# Recognition of the flagellar protein FliS by a small helical binder

One tyrosine stands out on the recognition surface of this target: a broad aromatic ring on a helix, with polar and charged neighbors within reach. The target is FliS from Hyphomicrobiales, a member of the family of chaperones that escort flagellin before export. The binder is a four-helix miniprotein of 68 residues.

Target sequence: MPKRAVKQAGAGLVGEKVMTGNERAKAAYQETQAETSLHAGNAEEATLVVLGELLKSMRQFSENADPQGEKPEVRAHHFSRALTIIYALQSGLDLDRGGALSGKLFQIYEYARQALIKDLRSGRDDTVSSAYDALSEVLNAWQTAYQEGLDK

Starting binder: SERLKFLLEVYSALDEGPDAYKEFIKEDLIEEKGEEAAEEIMENVDLTEEDAEFAKELAKLVLESILQ

This is the structural model for those sequences.
């Protein structure tokens, strides 16, 4: 199992209980919830929005994969955005209760994360386009399942 | 759960700001690929305050689904 998805607090860094970060994060989350206007009626709707945004950033990165190209700042920006989105998607998966689809989703998100890192380091679009295609298939399948859930 | 703790750590780092979140990513990459590779990768990360705020909203949506 990839450590990034189940990263333990204190990955050997600090032995004392400075993990009040969870308490601060919860408080900040509650404060932000009072102010946020971002709308998603449920977790599935949010995931579909997030997948769309991930695909946009992966495409922008792929089109600018060469660090010596015309838009290195677009490359860095969309790499960062895509990586962040993948962290959020992987963190939100319930591998214990989500069945086979959750396991497949985790693997495809991990494939995309590794593709981004590989192509960032190589400066070529060797793998990100393939990950994009796989994620597009995930989005299509999820949209279908979501629509069926609405019809119930 | 372990995923909830990880997501709260992600959210905390994003709430602190882009620099804190970059450090969080770097620490995660060091554990996965080693310090030299992590530093190489992080030289190519450009995370704005707008990006951090967007990512916080995404993390919030996921947190809502877990905490229900």
């Amino acid at each position: 199992m990839p450590k990034r998805a189940v990263k333990q607090a204190g990955a050997g860094l600090v032995g004392e209980k400075v993990m009040t970060g969870n308490e601060r994060a919860k408080a900040a989350y509650q404060e932000t919830q009072a102010e946020t206007s971002l709308h998603a009626g449920n977790a599935e709707e949010a995931t579909l929005v997030v997948l769309g945004e991930l695909l946009k950033s992966m495409r922008q990165f792929s089109e600018n994969a060469d660090p010596q190209g015309e838009k290195p700042e677009v490359r860095a920006h969309h790499f960062s955005r895509a990586l962040t989105i993948i962290y959020a998607l992987q963190s939100g998966l319930d591998l214990d209760r989500g069945g086979a689809l959750s396991g497949k989703l985790f693997q495809i998100y991990e494939y995309a994360r590794q593709a981004l890192i590989k192509d960032l380091r190589s400066g070529r679009d060797d793998t990100v386009s393939s990950a994009y295609d796989a994620l597009s298939e995930v989005l299509n399948a999820w949209q279908t399942a979501y629509q069926e859930g609405l019809d119930k | 759960s372990e995923r909830l703790k990880f997501l709260l750590e992600v959210y905390s780092a994003l709430d602190e700001g882009p620099d804190a979140y970059k450090e969080f990513i770097k620490e995660d990459l060091i554990e996965e690929k080693g310090e030299e590779a992590a530093e190489e990768i992080m030289e190519n990360v450009d995370l704005t305050e707008e990006d951090a705020e967007f990512a916080k909203e995404l993390a919030k949506l996921v947190l809502e689904s877990i905490l229900q």

The tyrosine is the target's Y87. In the starting complex the binder's F6 and I25 pack against it, while D28 both packs and hydrogen-bonds there. On one side of this center, the binder's E32 pairs with the target's R113 despite the nearby E110, which carries the same charge as E32. On the other, the binder's last helix lies against a largely nonpolar patch that includes V50 and A46. No measurement supports any structure or binding outcome described here; all are computed predictions. Each mutant is compared with the parent, the best design at that point.

1. The first replacement is S65E, near the end of the binder's last helix. The mutant is predicted to engage the target more tightly than the parent does, and it becomes the new parent. S65 only packs against the target's A43. E65 keeps that contact and adds a side-chain hydrogen bond to the backbone of A43, although the pose shifts and F6 loses its packing on the target's R4. The longer, polar side chain probably helps by reaching this backbone.

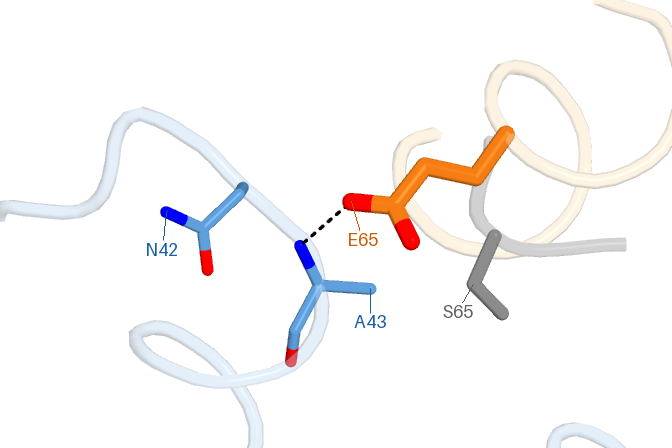
Close-up of S65E, with the old side chain gray, the new one orange, and the target's N42 and A43 blue. Here and below, any dashes link polar atoms that lie close in one sampled model; the description keeps to bonds found in a majority of the models.

2. The next mutant combines E32N on helix 2 with L47S in the loop before the last helix. It is flagged for a large predicted loss of affinity, so the parent stays. In the parent, E32 forms a salt bridge with the target's R113 and a hydrogen bond with Q114, while L47 packs on T84. The model gives no reliable pose for either new residue. Asparagine lacks the charge needed to pair with R113, which may contribute, but the two replacements cannot be separated.

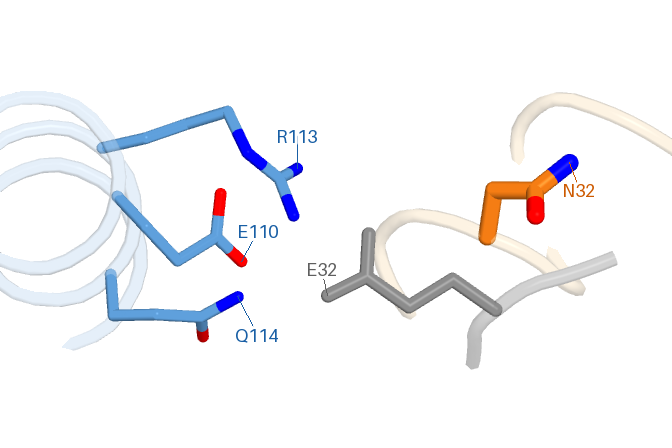
Close-up of E32N near the target's E110, R113 and Q114.

3. D51R reverses a charge on the binder's last helix. On a quick pass it seems to hurt binding badly, by prediction, and the parent is kept. D51 packs on the target's R81 and forms a salt bridge with it. No dependable pose emerges for R51. The likely problem is repulsion, since arginine would bring a positive charge toward another arginine.

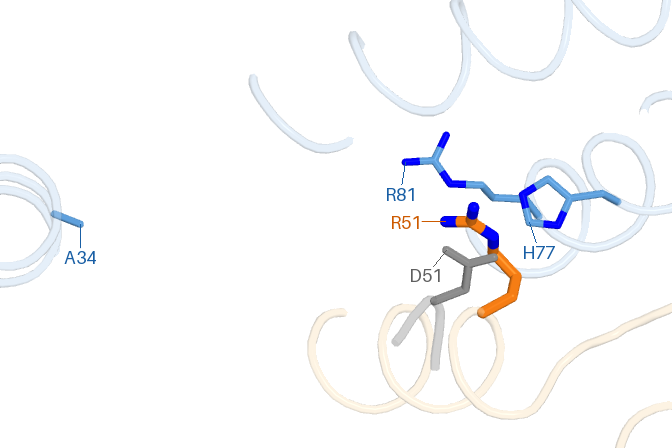
Close-up of D51R with the target's A34, H77 and R81.

4. Here R3N on helix 1 is paired with K33I on helix 2. The mutant is predicted to engage the target less tightly than the parent does, and it is set aside. R3 merely grazes the target around S91 and L93; N3 packs on S91 and hydrogen-bonds to the backbone of L93. K33, however, gives up a hydrogen bond to Q114 and packing on I117, and I33 makes only slight contact with I117 and R121. The pose also shifts, and the binder's E40 loses its salt bridge with R121. The lost polar contacts may outweigh the gains, but neither replacement can be blamed alone.

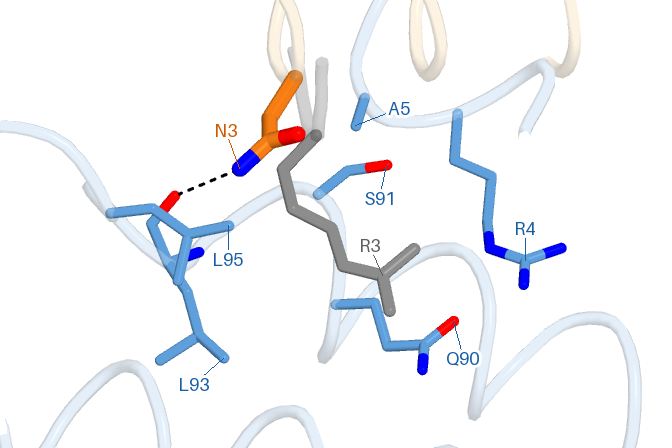
Close-up of R3N with the target's R4, A5, Q90, S91, L93 and L95.

5. E16L on helix 1 joins D51Q on the last helix. The pair is flagged for a predicted loss of affinity, and the parent remains. Residue 16 has no steady target contact before or after. Q51 still packs on the target's R81 but no longer forms the salt bridge, as expected of a neutral side chain. That loss is a plausible cause, though the pose shifts and E16L may also matter.

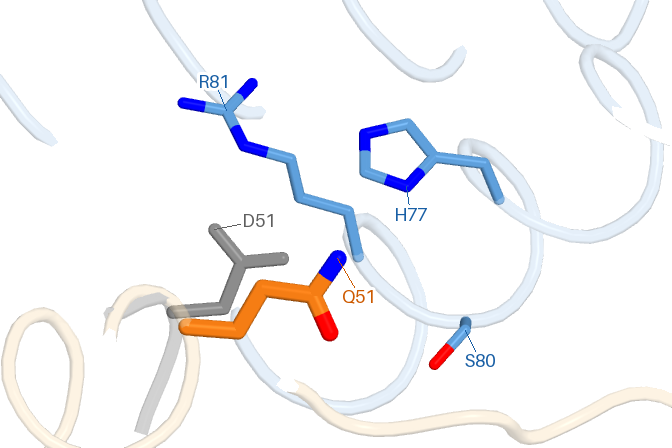
Close-up of D51Q with the target's H77, S80 and R81.

6. L7K on helix 1 is combined with E40Q on helix 3. On a quick pass the pair seems to hurt predicted binding, and it is not carried forward. K7 retains the leucine's packing on the target's S91 and adds hydrogen bonds to the backbone of S91 and L93. Q40 replaces a salt bridge with R121 by a hydrogen bond. Elsewhere, the binder's R3 gains a salt bridge with D96. Losing the charge pair at position 40 may cost affinity, but the contacts alone do not settle why the mutant falls behind.

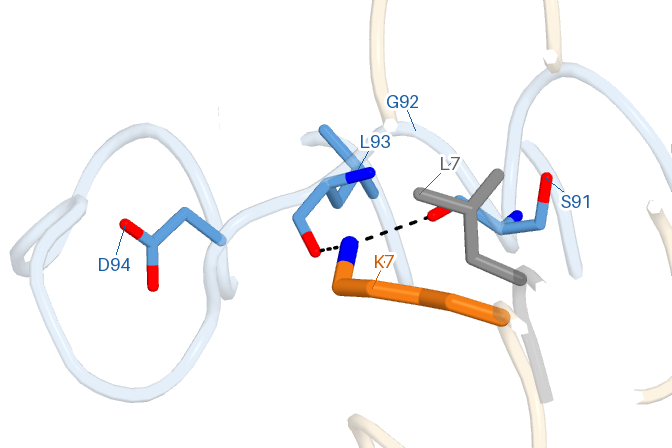
Close-up of L7K with the target's S91, G92, L93 and D94.

7. L58F enlarges a nonpolar side chain on the last helix. The mutant is predicted to engage the target far more tightly than the parent does, and it becomes the parent. Both L58 and F58 pack on the same target residues: A46, T47, V50, A88 and L89. The larger aromatic ring probably fills this mostly nonpolar pocket better. The binder's F6 also gains contact with Q90, and F24 with Y87.

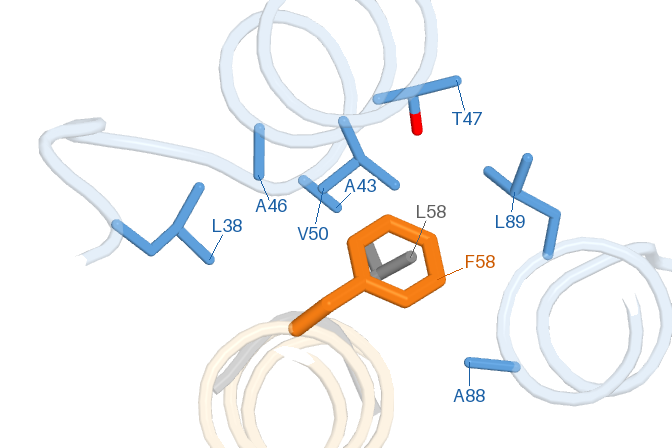
Close-up of L58F with the target's L38, A43, A46, T47, V50, A88 and L89.

8. L47Y places an aromatic residue in the loop before the last helix. It is flagged for a large predicted loss of affinity, leaving the parent in place. L47 packs on the target's T84, whereas Y47 has only glancing contact with T84 and S80. New contacts from I41 to R121 and from N44 to R75 do not rescue the mutant. Tyrosine may simply be too bulky here.

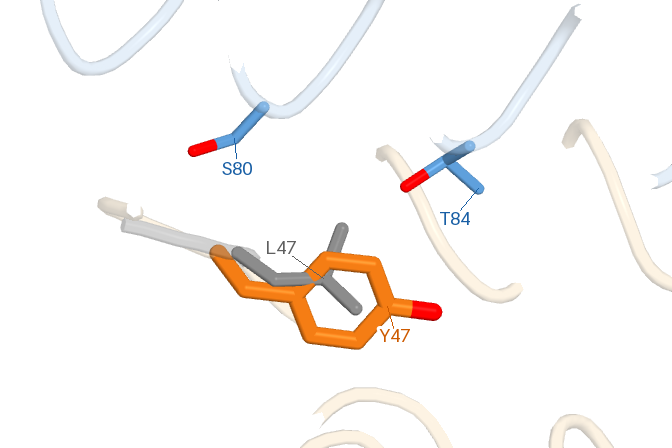
Close-up of L47Y with the target's S80 and T84.

9. L47A tests a small side chain at the same position. On a quick pass it seems to hurt predicted binding, and the parent is retained. The packing on the target's T84 disappears; in its place, the backbone of A47 hydrogen-bonds to S80. Alanine probably offers too little nonpolar surface to replace leucine.

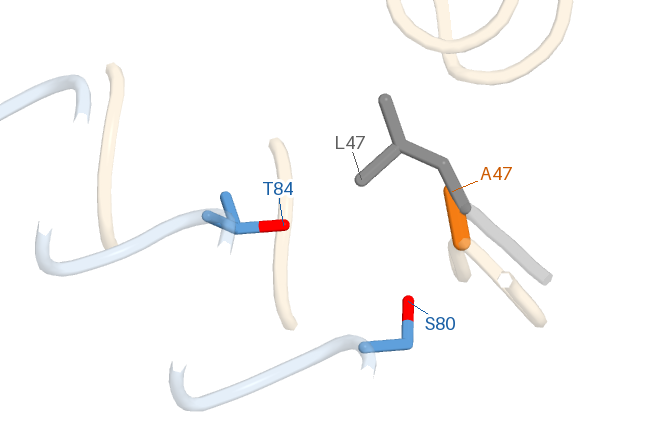
Close-up of L47A with the target's S80 and T84.

10. E65A shortens the side chain introduced at position 65. The mutant is predicted to engage the target less tightly than the parent does, so E65 stays. E65 packs on the target's N42 and A43 and hydrogen-bonds to the backbone of A43; A65 just grazes A43. The loss of a polar group able to make that hydrogen bond is a likely reason.

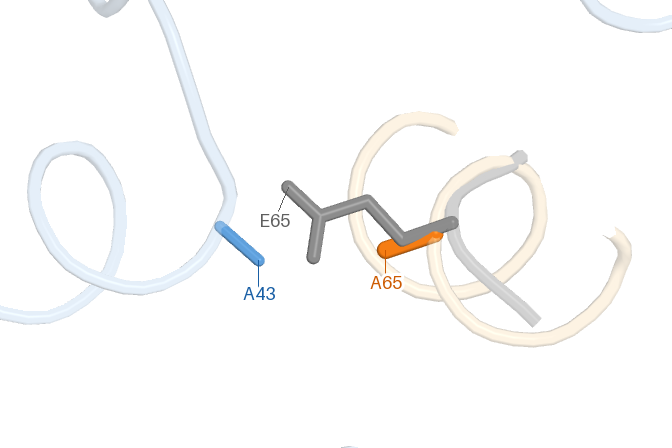
Close-up of E65A with the target's A43.

11. R3M removes a positive charge from helix 1. It is flagged as a probable no-op for predicted affinity, and the parent is unchanged. R3 forms a salt bridge with the target's D94, hydrogen-bonds to the backbone of G92, and packs on L93 and D94. M3 packs on L95 instead, while the binder's N44 gains a hydrogen bond to R75. The polar contacts of R3 may therefore add little net affinity.

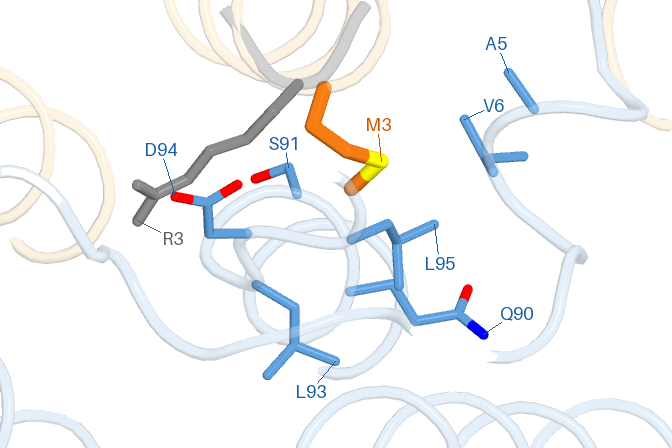
Close-up of R3M with the target's A5, V6, Q90, S91, L93, D94 and L95.

12. Y21M on helix 2 and E57Q on the last helix are made together. On a quick pass the pair seems to help predicted binding, and both replacements enter the new parent. Y21 packs on the target's T84 and hydrogen-bonds to its backbone; M21 gives up that bond but packs on both T84 and Y87. Q57 keeps the packing on L38 and the hydrogen bond to its backbone. The added nonpolar contact with Y87 may help, but the gain belongs to the pair.

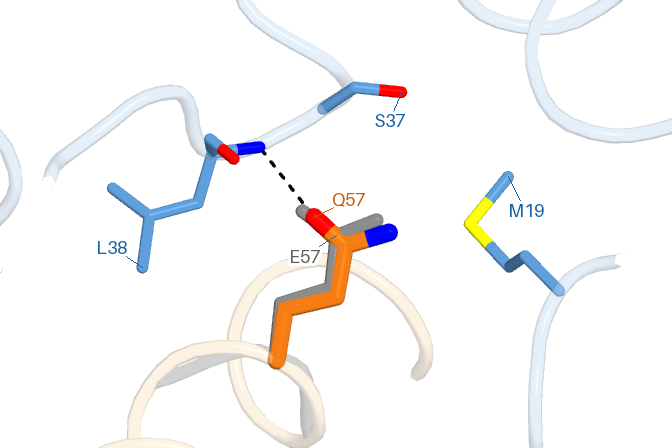
Close-up of E57Q with the target's M19, S37 and L38.

13. K56R exchanges one positive residue for another on the last helix. The mutant is predicted to engage the target about as tightly as the parent does, and the parent stays. Neither side chain has a steady target contact. With charge also preserved, little change is expected.

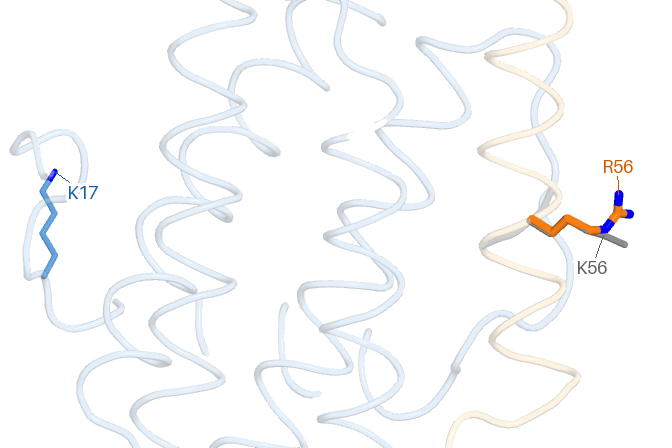
Close-up of K56R with the target's K17.

14. E32K on helix 2 is combined with L47E in the loop. The mutant is flagged for a large predicted loss of affinity and is not carried forward. In the parent, E32 pairs with the target's R113 and hydrogen-bonds to Q114, and L47 packs on T84. Neither new residue has a trustworthy modelled position. Lysine cannot form the former salt bridge with R113, but the damage may equally come from the charged residue at position 47.

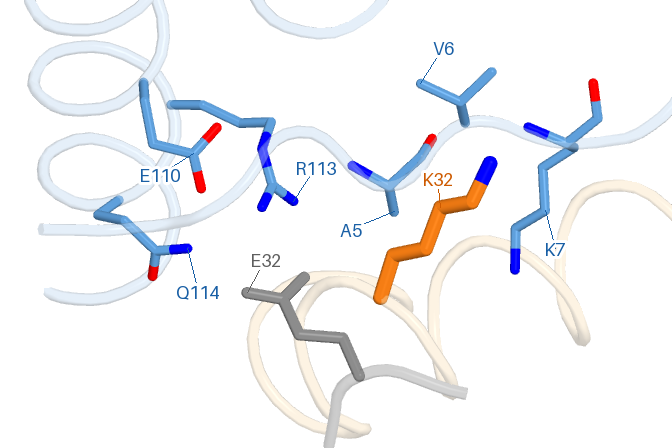
Close-up of E32K with the target's A5, V6, K7, E110, R113 and Q114.

15. D15V on helix 1 accompanies E50L at the start of the last helix. On a quick pass the pair seems to hurt binding badly, by prediction, and the parent is kept. Residue 15 has no steady target contact in either design. E50 packs on the target's T36, but L50 finds no steady partner. The pose shifts, L47 moves its packing from T84 to S80, and D51 loses its salt bridge with R81. That lost charge pair may matter, though the contacts cannot assign the effect to either replacement.

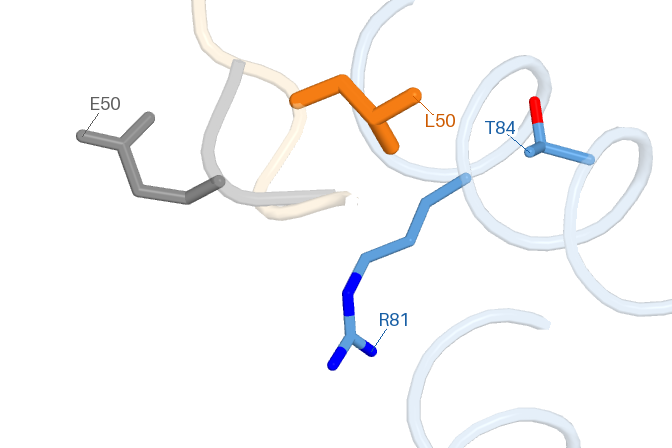
Close-up of E50L with the target's R81 and T84.

16. N44M replaces a polar residue on helix 3 with a nonpolar one. The mutant is predicted to engage the target about as tightly as the parent does, and the parent remains. N44 hydrogen-bonds to the target's R75 and packs on L120; M44 keeps only the packing. Its nonpolar side chain may offset the lost hydrogen bond.

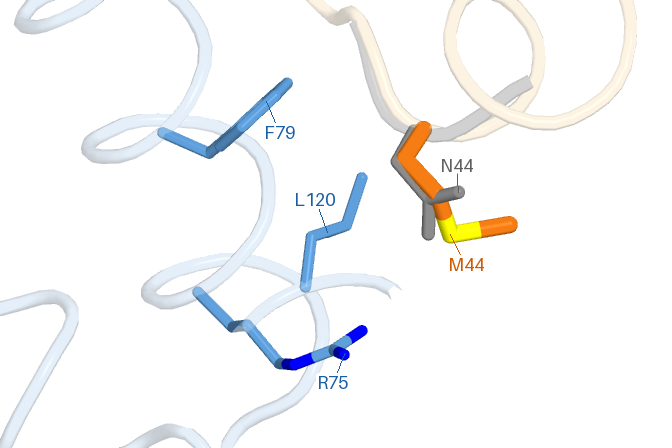
Close-up of N44M with the target's R75, F79 and L120.

17. F58Y adds a hydroxyl to the aromatic residue at position 58. It is flagged as a probable no-op for predicted affinity, so F58 stays. Y58 preserves all of the phenylalanine's packing, from the target's L38 to L89, and adds a hydrogen bond to T47. The shared aromatic ring probably accounts for most of the contribution here.

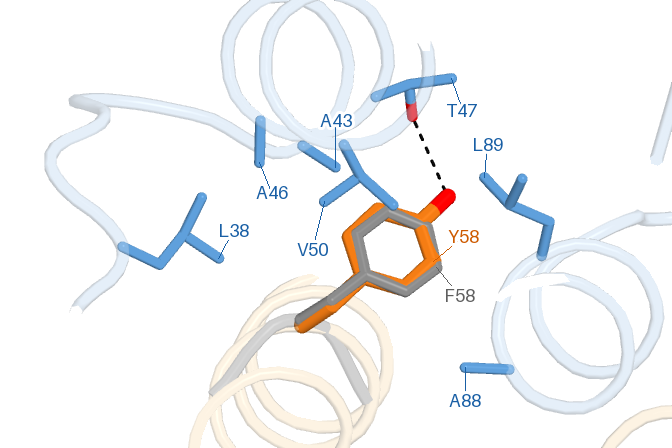
Close-up of F58Y with the target's L38, A43, A46, T47, V50, A88 and L89.

18. E2K and L14K add two positive charges to helix 1. On a quick pass the pair seems to hurt binding badly, by prediction, and the parent is retained. E2 loses its packing on the target's V6, and L14 loses a slight contact with T84. The pose shifts; R3 no longer hydrogen-bonds to the backbone of G92, and F6 loses contact with Q90. The contacts do not show which lysine does more harm.

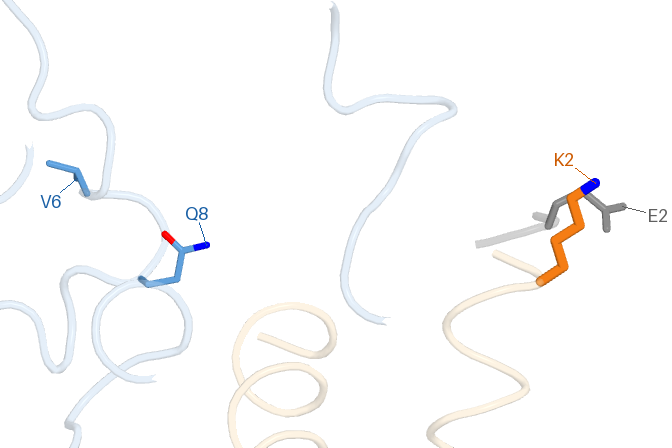
Close-up of E2K with the target's V6 and Q8.

19. E32D shortens the acidic side chain on helix 2. The mutant is predicted to engage the target about as tightly as the parent does, and the parent is unchanged. D32 keeps the salt bridge with the target's R113 and the hydrogen bond to Q114, still near the like-charged E110. It also packs on R4, while the binder's D28 gains a salt bridge with R113. Retaining the negative charge probably explains the tolerance.

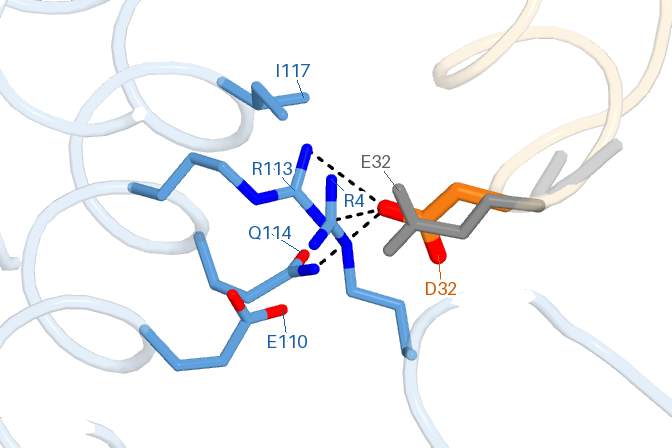
Close-up of E32D with the target's R4, E110, R113, Q114 and I117.

The overall best design is the parent from mutant 12, which carries S65E, L58F, Y21M and E57Q. It is predicted to bind far better than the starting binder.

Final binder: SERLKFLLEVYSALDEGPDAMKEFIKEDLIEEKGEEAAEEIMENVDLTEEDAEFAKQFAKLVLEEILQ

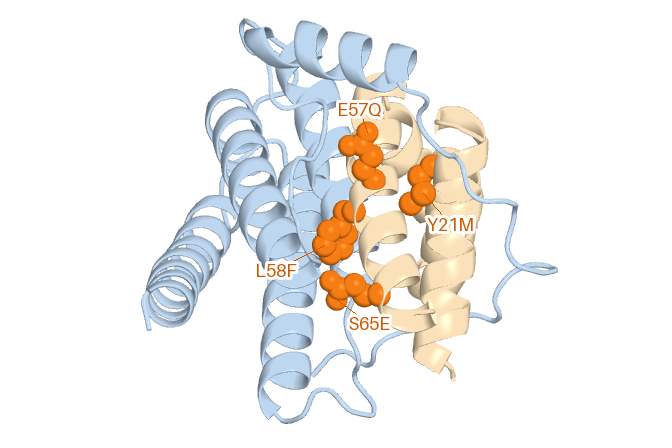
The whole final complex, with the target pale blue, the binder pale orange, and side chains that differ from the start shown as orange spheres.

What this target wants, as far as the predictions show, is a nonpolar center with well-placed charges around it. Position 58 favors an aromatic side chain against A46, V50 and L89; phenylalanine and tyrosine are predicted to serve about equally well. Position 47 favors leucine against T84: alanine and tyrosine each lose predicted affinity on their own, and serine and glutamate appear only in failing pairs.

At position 65, glutamate is favored over both serine and alanine, consistent with its hydrogen bond to the backbone of A43. Position 51 favors aspartate facing R81. Arginine there is strongly disfavored, while the evidence against glutamine is clouded by a second replacement. Position 32 accepts either acid opposite R113; asparagine and lysine look poor, but were tried only alongside changes at position 47.

Methionine at 21 and glutamine at 57 are favored as a pair, with their separate contributions unknown. Positions 3 and 44 tolerate methionine, so their polar contacts seem dispensable one at a time. The predictions advise against putting positive charge near R81, trimming or overfilling the site of L47, and judging a design by its number of hydrogen bonds alone.